Supplementary Note: Stepwise mutation of a 74-residue helical minibinder against a Bacteroidota Peptidase M12A domain-containing protein

The target is a Peptidase M12A domain-containing protein from Bacteroidota. Every structure described here, and every statement about binding, comes from computation and not from an experiment.

Target sequence: MVRFVYAPDLTTDRRNIIRQALIHWEANTNVRFYNATGEPTVDPTYGFAYPYIEFVNSTVNSSHVGRIGGRQVINLAFFQPTSAAIHEIGHAIGLRHEQSRYDRDNSININLANVVDSLEHNFNKYTSNYYAVGSIDYNSVMMYDSDAFAINPAIPVMTKKLDGSTWTGGDILSDSDRRWANSIYRPYVARSDTYAELAPVVYKSDNTVMTASERLAYQAYLNNGNSTPPNCCRLPNDF
Starting binder sequence: GMTKKELIKELLRLATKASEMMRNGEVKNKELYEELAKEMSETMFKLYSGKLTEEELKEIEEKIKEFVKQMAEL

The two are predicted to dock like this:
């Protein structure tokens, strides 16, 4: 269960963009999210800081790679679409850029002379604390477009070695993206020691508020390893 | 007229200021903030999404002037 909150200046439309990205991740992987907006960030019994993502309105897109403990920020530029949110969530889950694979030079050419000088580091290869699935994936949501950071956008920054062709990266999770996530996030199995807290207010599919009893039953259902909520649906608007 | 680069810079400045006003509790008209922020987002997406004609850039410049007026009413 990945805990998250919305920063206060995120508009309704921006929260909807992020919500669509979260729905996409849950529909395609074993990753599950919990909206903790307005809830305590420290466990009141033991004093441990909860790990959580804070989605923040920004002028740039950025995310830490993997869990860092405590609060970690996803910066989402105020104008970017759902695909950017899917990508940044991917970083928070632990995915790295696909063009930065240790073995990328077997498959692609990179024209650093056409990359903005201050941004060349974005093409550095990962060499440690790195896990890759299969071959390089041009359709990955974590793959940059061939013209990314180009000084002259009419000239590719990246081309395939095989035939010199270019690509646009994926807008949604690819098969390899899903397999990577599922290699770390196993199907949810509720245990007495597993934290899986529902939001304080949960809506049913008929738009009525769950009673305290219904909420406790749903919490128990999830804690027992079931993947579908009571009443056959994931709860509307709980993101 | 303003260039594409100049329009992006001005729009970033306005969006940042509106966001700061909201975080600081300085926005009196939250409905206007929601609508203004949505329109600024859509305008910025257009500026990043491809080639724009001179006419389209002029339309965006006029839209940004309207955003400046709306900022005063937040």
């Amino acid at each position: 269960m990945v805990r998250f909150v919305y920063a206060p200046d995120l508009t309704t439309d921006r929260r909807n963009i992020i919500r669509q990205a979260l729905i996409h991740w849950e529909a395609n992987t074993n990753v599950r999210f919990y909206n903790a907006t307005g809830e305590p960030t420290v466990d009141p019994t033991y004093g441990f800081a909860y790990p959580y993502i804070e989605f923040v309105n920004s002028t740039v897109n950025s995310s830490h790679v993997g869990r860092i403990g405590g609060r970690q920020v996803i910066n989402l530029a105020f104008f970017q679409p759902t695909s950017a949110a899917i990508h940044e969530i991917g970083h928070a889950i632990g995915l790295r850029h696909e063009q930065s694979r240790y073995d990328r030079d077997n498959s692609i050419n990179i024209n650093l002379a056409n990359v903005v000088d201050s941004l060349e580091h974005n093409f550095n290869k990962y060499t440690s604390n790195y896990y890759a699935v299969g071959s390089i994936d041009y359709n990955s949501v974590m793959m940059y477009d061939s013209d990314a950071f180009a000084i002259n956008p009419a000239i590719p920054v990246m081309t395939k070695k095989l035939d010199g062709s270019t690509w646009t990266g994926g807008d949604i999770l690819s098969d390899s993206d899903r397999r990577w996530a599922n290699s770390i996030y196993r199907p949810y199995v509720a245990r007495s020691d597993t934290y899986a807290e529902l939001a304080p207010v949960v809506y049913k599919s008929d738009n009525t508020v769950m009673t305290a009893s219904e909420r406790l039953a749903y919490q128990a259902y999830l804690n027992n390893g079931n993947s579908t909520p009571p009443n056959c649906c994931r709860l509307p608007n709980d993101f | 007229g303003m260039t594409k680069k100049e329009l992006i810079k001005e729009l970033l400045r306005l969006a940042t200021k509106a966001s700061e006003m909201m975080r600081n509790g300085e926005v009196k008209n939250k409905e206007l903030y929601e609508e203004l922020a949505k329109e600024m987002s859509e305008t910025m997406f257009k500026l990043y999404s491809g080639k724009l004609t001179e006419e389209e850039l002029k339309e965006i410049e006029e839209k940004i002037k309207e955003f400046v007026k709306q900022m005063a009413e937040l």

The first step combined three mutations on the binder's second helix, E34R/K38M/F45W. With E34R/K38M/F45W, this binder was predicted to grip the target far worse, and the starting design remained the running best. E34 had hydrogen-bonded to the target's T12, K38 had formed a salt bridge with the target's D13, and F45 had packed against the target's P81. The mutant gave no reliable interface to compare. Loss of the lysine's positive charge opposite D13 may have contributed, but the three changes cannot be separated.

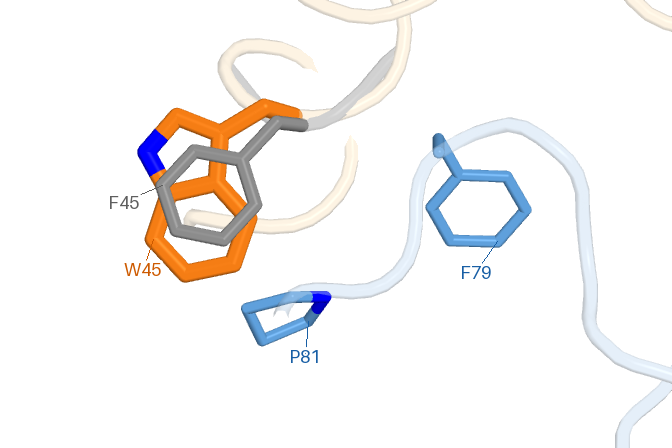
Close-up of F45W laid onto the earlier design's pose, with the old side chain in gray, the new one in orange and the target's F79 and P81 in blue. Dashes in these pictures mark polar contacts in a single prediction; the discussion ignores those that don't recur across predictions.

The second step tested S41E, also on helix 2. In this binder, S41E was predicted to reduce binding greatly, so the running best stood. S41 had packed on the target's F78 and hydrogen-bonded to that residue's backbone. No dependable pose was obtained for the glutamate. A plausible reason is that a larger, negatively charged side chain suits the space beside an aromatic ring poorly.

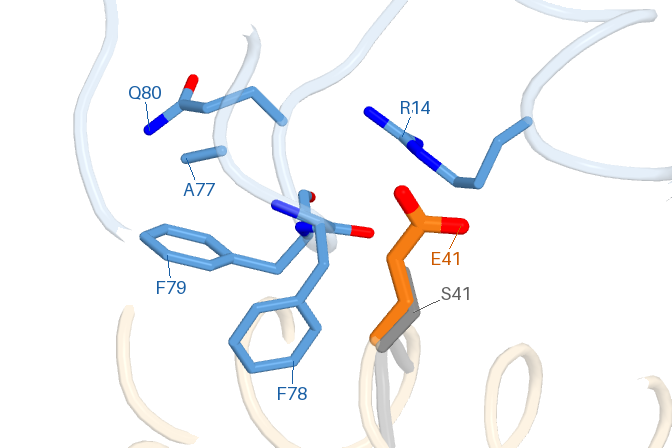
Close-up of S41E laid onto the earlier design's pose, with the target's R14, A77, F78, F79 and Q80.

The third step tested L12S on the binder's first helix. Following L12S, the complex with the target was predicted to be far less stable, and the mutation was not kept. L12 had packed on the target's T59 and F78, a mostly nonpolar contact. The serine variant yielded no trustworthy interface. Serine is smaller and more polar than leucine, so it probably offered too little nonpolar surface to F78.

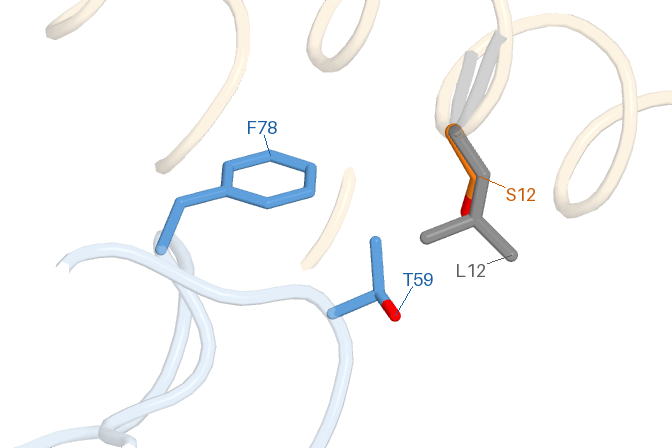
Close-up of L12S laid onto the earlier design's pose, with the target's T59 and F78.

The fourth step returned to the same position with L12N. The L12N variant's grip on the target was predicted to be looser than before, and the running best was again unchanged. The leucine's packing on the target's T59 and F78 was the contact at stake, and the model did not settle on a replacement for it. Asparagine is closer to leucine in size than serine is, which suggests that polarity itself was a problem here.

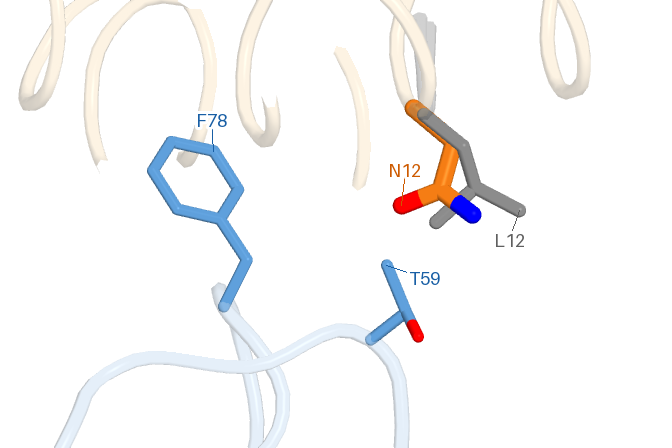
Close-up of L12N, with the target's T59 and F78.

The fifth step joined R23N on helix 1 to Y33H and E34N on helix 2. With R23N/Y33H/E34N, this binder was predicted to grip the target far worse, and none of the three was carried forward. R23 had formed a salt bridge with the target's D9. Y33 had hydrogen-bonded to the backbone of D9 and packed on the target's T11, while E34 had hydrogen-bonded to T12. The new side chains could not be placed with confidence. Asparagine has no charge with which to pair with D9, a likely part of the loss, although the individual contributions remain unknown.

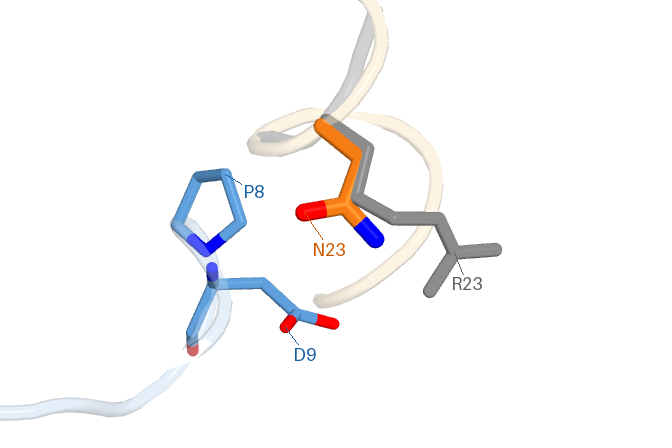
Close-up of R23N laid onto the earlier design's pose, with the target's P8 and D9.

The sixth step tested A15F on helix 1. In this binder, A15F was predicted to reduce binding greatly, and the running best kept its alanine. A15 had packed on the target's F78 with only a methyl group. No reliable pose emerged for the phenylalanine. Its much larger ring was probably too bulky for a position where the helix already lay close to the target.

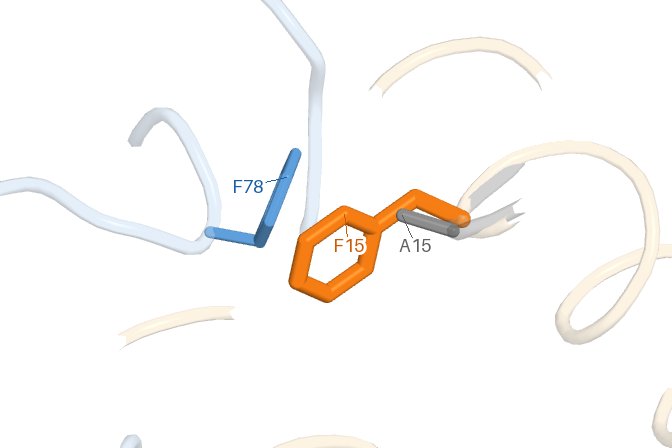
Close-up of A15F laid onto the earlier design's pose, with the target's F78.

The seventh step combined E34L/M44S/Y48I, all on helix 2. Following E34L/M44S/Y48I, the complex with the target was predicted to be far less stable, and the mutations were dropped. E34 had hydrogen-bonded to the target's T12, M44 had packed on F78 and F79, and Y48 had packed on F79. The variant's interface was not resolved. Leucine cannot form the side-chain hydrogen bonds that E34 made, which may explain some of the loss, but the step does not show which mutation mattered most.

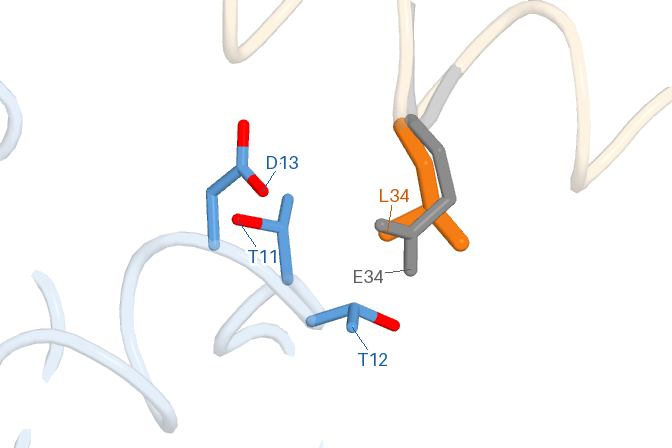
Close-up of E34L laid onto the earlier design's pose, with the target's T11, T12 and D13.

The eighth step tested F45L on helix 2. The F45L variant's grip on the target was predicted to be far looser than before, and F45 stayed in the running best. The phenylalanine had packed on the target's P81; the leucine's contacts could not be determined. Both side chains are nonpolar, and the known contacts do not explain so large an effect.

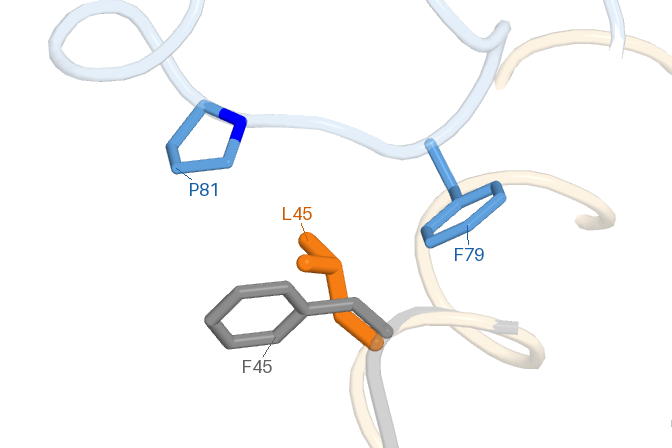
Close-up of F45L laid onto the earlier design's pose, with the target's F79 and P81.

The ninth step joined A15I and M22E on helix 1 to Y33I on helix 2. With A15I/M22E/Y33I, this binder was predicted to grip the target far worse, so the starting design was still the running best. A15 had packed on the target's F78 and M22 on its D9, while Y33 had packed on T11 and hydrogen-bonded to the backbone of D9. The mutant had no dependable interface. Placing a glutamate near the like-charged D9 was probably unfavorable, though the effect of the other two mutations cannot be excluded.

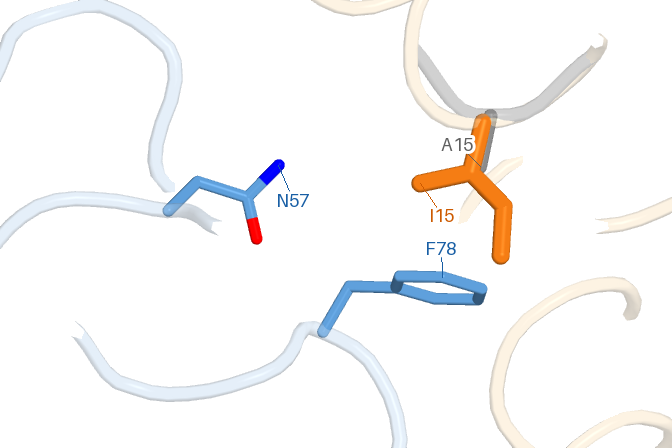
Close-up of A15I laid onto the earlier design's pose, with the target's N57 and F78.

The tenth step tested L11V on helix 1. In this binder, L11V was predicted to boost binding greatly, and V11 was carried forward in a new running best. L11 had made only marginal contact with the target's F78, whereas V11 packed against it. The gain may reflect this closer nonpolar contact, even though valine is the smaller side chain.

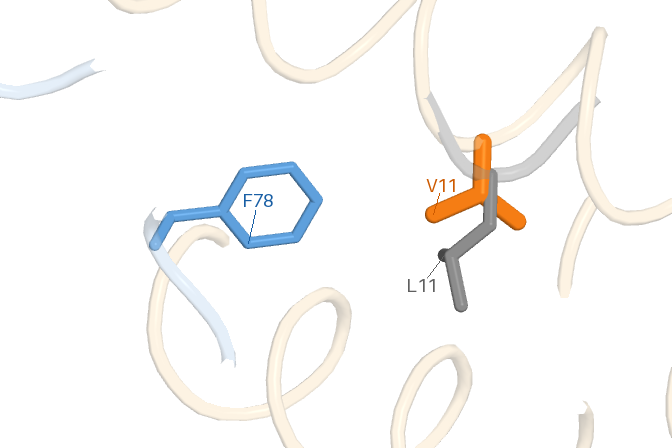
Close-up of L11V, with the target's F78.

The eleventh step combined T16D on helix 1 with A37M and Y48M on helix 2. Following T16D/A37M/Y48M, the complex with the target was predicted to be more stable, and all three mutations joined the running best. A37 had scarcely met the target's T11, but M37 packed on both T11 and F78. Residue 16 stayed at the edge of T59, and M48 touched F79 less than Y48 had. The binder's unchanged S19 gained a hydrogen bond to the target's N57 while losing its packing on D9. The longer, nonpolar M37 is a reasonable source of the improvement, but the mutations were not tested apart.

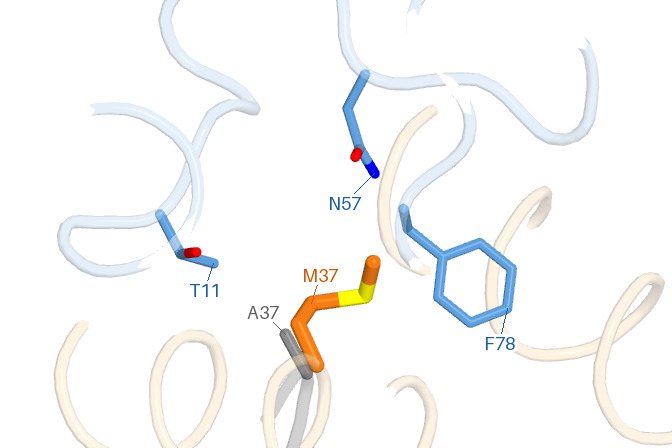
Close-up of A37M, with the target's T11, N57 and F78.

The twelfth step tested F45K on helix 2. The F45K variant's grip on the target was predicted to be tighter than before, and K45 entered the running best. In this background F45 no longer had a steady contact with the target, while K45 packed on the target's F79. The lysine's long, flexible chain probably let it reach the aromatic ring.

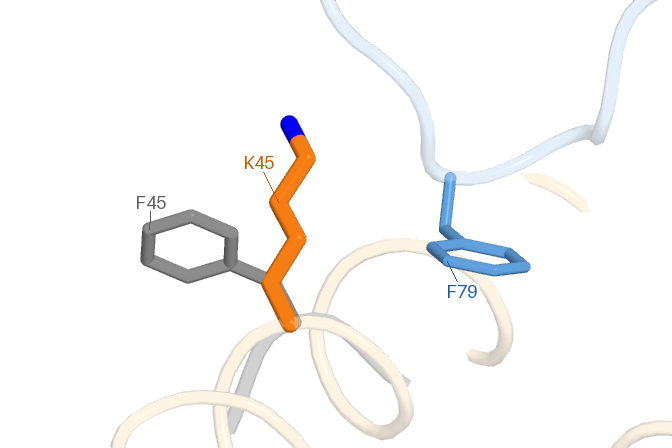
Close-up of F45K, with the target's F79.

The thirteenth step tested D16E on helix 1. With D16E, this binder was predicted to grip the target about the same, and the running best retained D16. Both side chains only grazed the target's T59. They carry the same negative charge, and the extra length of glutamate brought no firmer contact, which is consistent with the small effect.

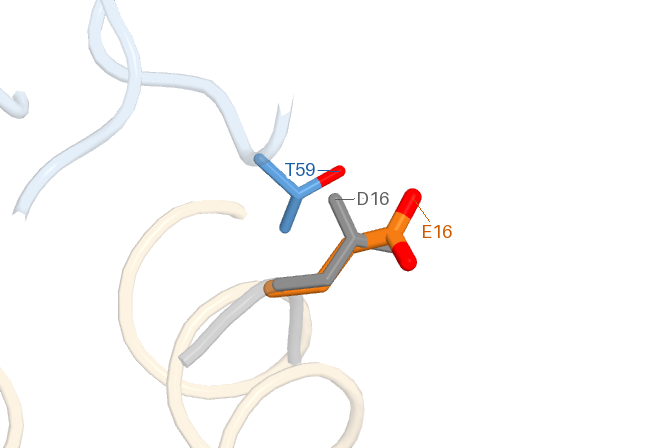
Close-up of D16E, with the target's T59.

The fourteenth step tested S41A on helix 2. In this binder, S41A was predicted not to alter binding appreciably, and S41 was retained. The serine's hydrogen bond to the backbone of the target's F78 was lost, but A41 packed on F79 as well as F78. The added nonpolar contact may have offset the missing hydrogen bond.

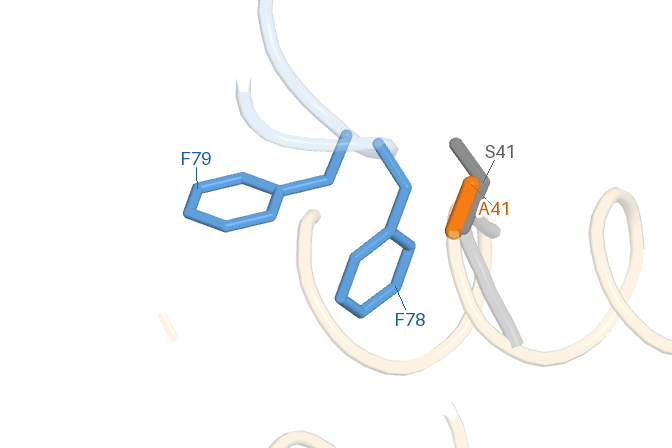
Close-up of S41A, with the target's F78 and F79.

The fifteenth step tested L12I on helix 1. Following L12I, the complex with the target was predicted to be about equally stable, and L12 remained in place. I12 kept the packing on the target's T59 but lost that on F78. Isoleucine is as nonpolar as leucine and similar in size, which may be why the change was tolerated.

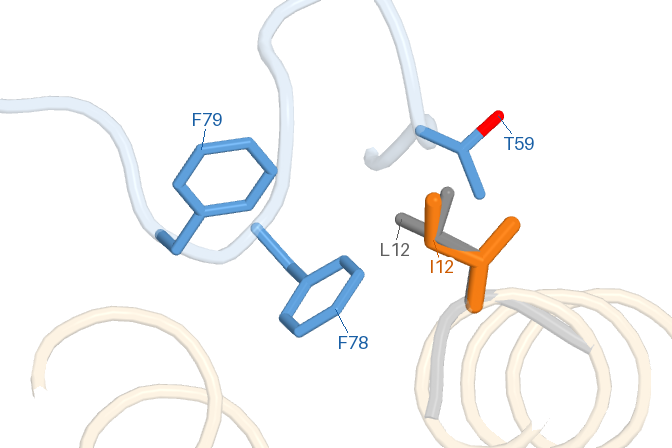
Close-up of L12I, with the target's T59, F78 and F79.

The sixteenth step tested A15S on helix 1. The A15S variant's grip on the target was predicted to be far looser than before, and A15 was kept. The binder shifted on the target: S15 left F78 and only skimmed the target's I17 and Q20, while E34 lost its packing on T12 and M37 its packing on F78. Serine's added polarity may have suited F78 poorly, although so small a substitution does not obviously account for the whole shift.

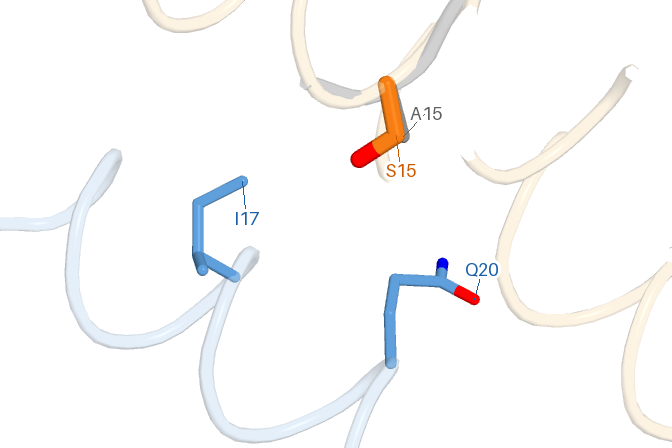
Close-up of A15S, with the old binder laid onto the new pose and the target's I17 and Q20 shown.

The overall best design was therefore the running best from the twelfth step, which carries L11V/T16D/A37M/F45K/Y48M and was predicted to bind far better than the starting design.

Final binder sequence: GMTKKELIKEVLRLADKASEMMRNGEVKNKELYEELMKEMSETMKKLMSGKLTEEELKEIEEKIKEFVKQMAEL

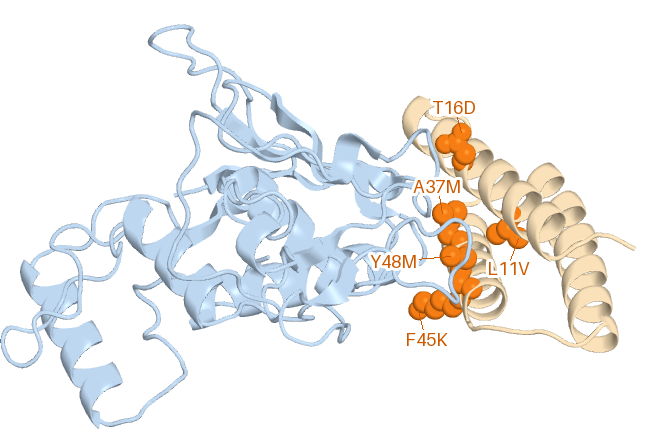
The whole final complex, with the target in pale blue, the binder in pale orange and the side chains that differ from the start as orange spheres.

Taken together, the predictions favor a binder that covers the target's F78 and F79 with nonpolar side chains and meets the polar residues beside them with matching groups. Around F78, position 12 favored leucine or isoleucine over serine or asparagine, and position 11 favored valine over leucine. Position 15 favored alanine: serine and phenylalanine each fared far worse, and isoleucine failed only within a combination. Position 41 accepted serine or alanine but not glutamate. M37 and M44 also pack here, though neither was tested alone. Near F79, lysine at position 45 was favored once the other accepted mutations were present.

At the target's D9, the final model places R23 in a salt bridge and S19 and Y33 in hydrogen bonds, while E34 hydrogen-bonds to T12. Replacements at 23, 33 and 34 appeared only in combinations that fared far worse, so keeping these residues is prudent but not proven necessary. The predictions advise against polar substitutions at position 12, bulk or added polarity at position 15, and negative charge at position 41; a negative charge near D9 is also best avoided, with less certainty.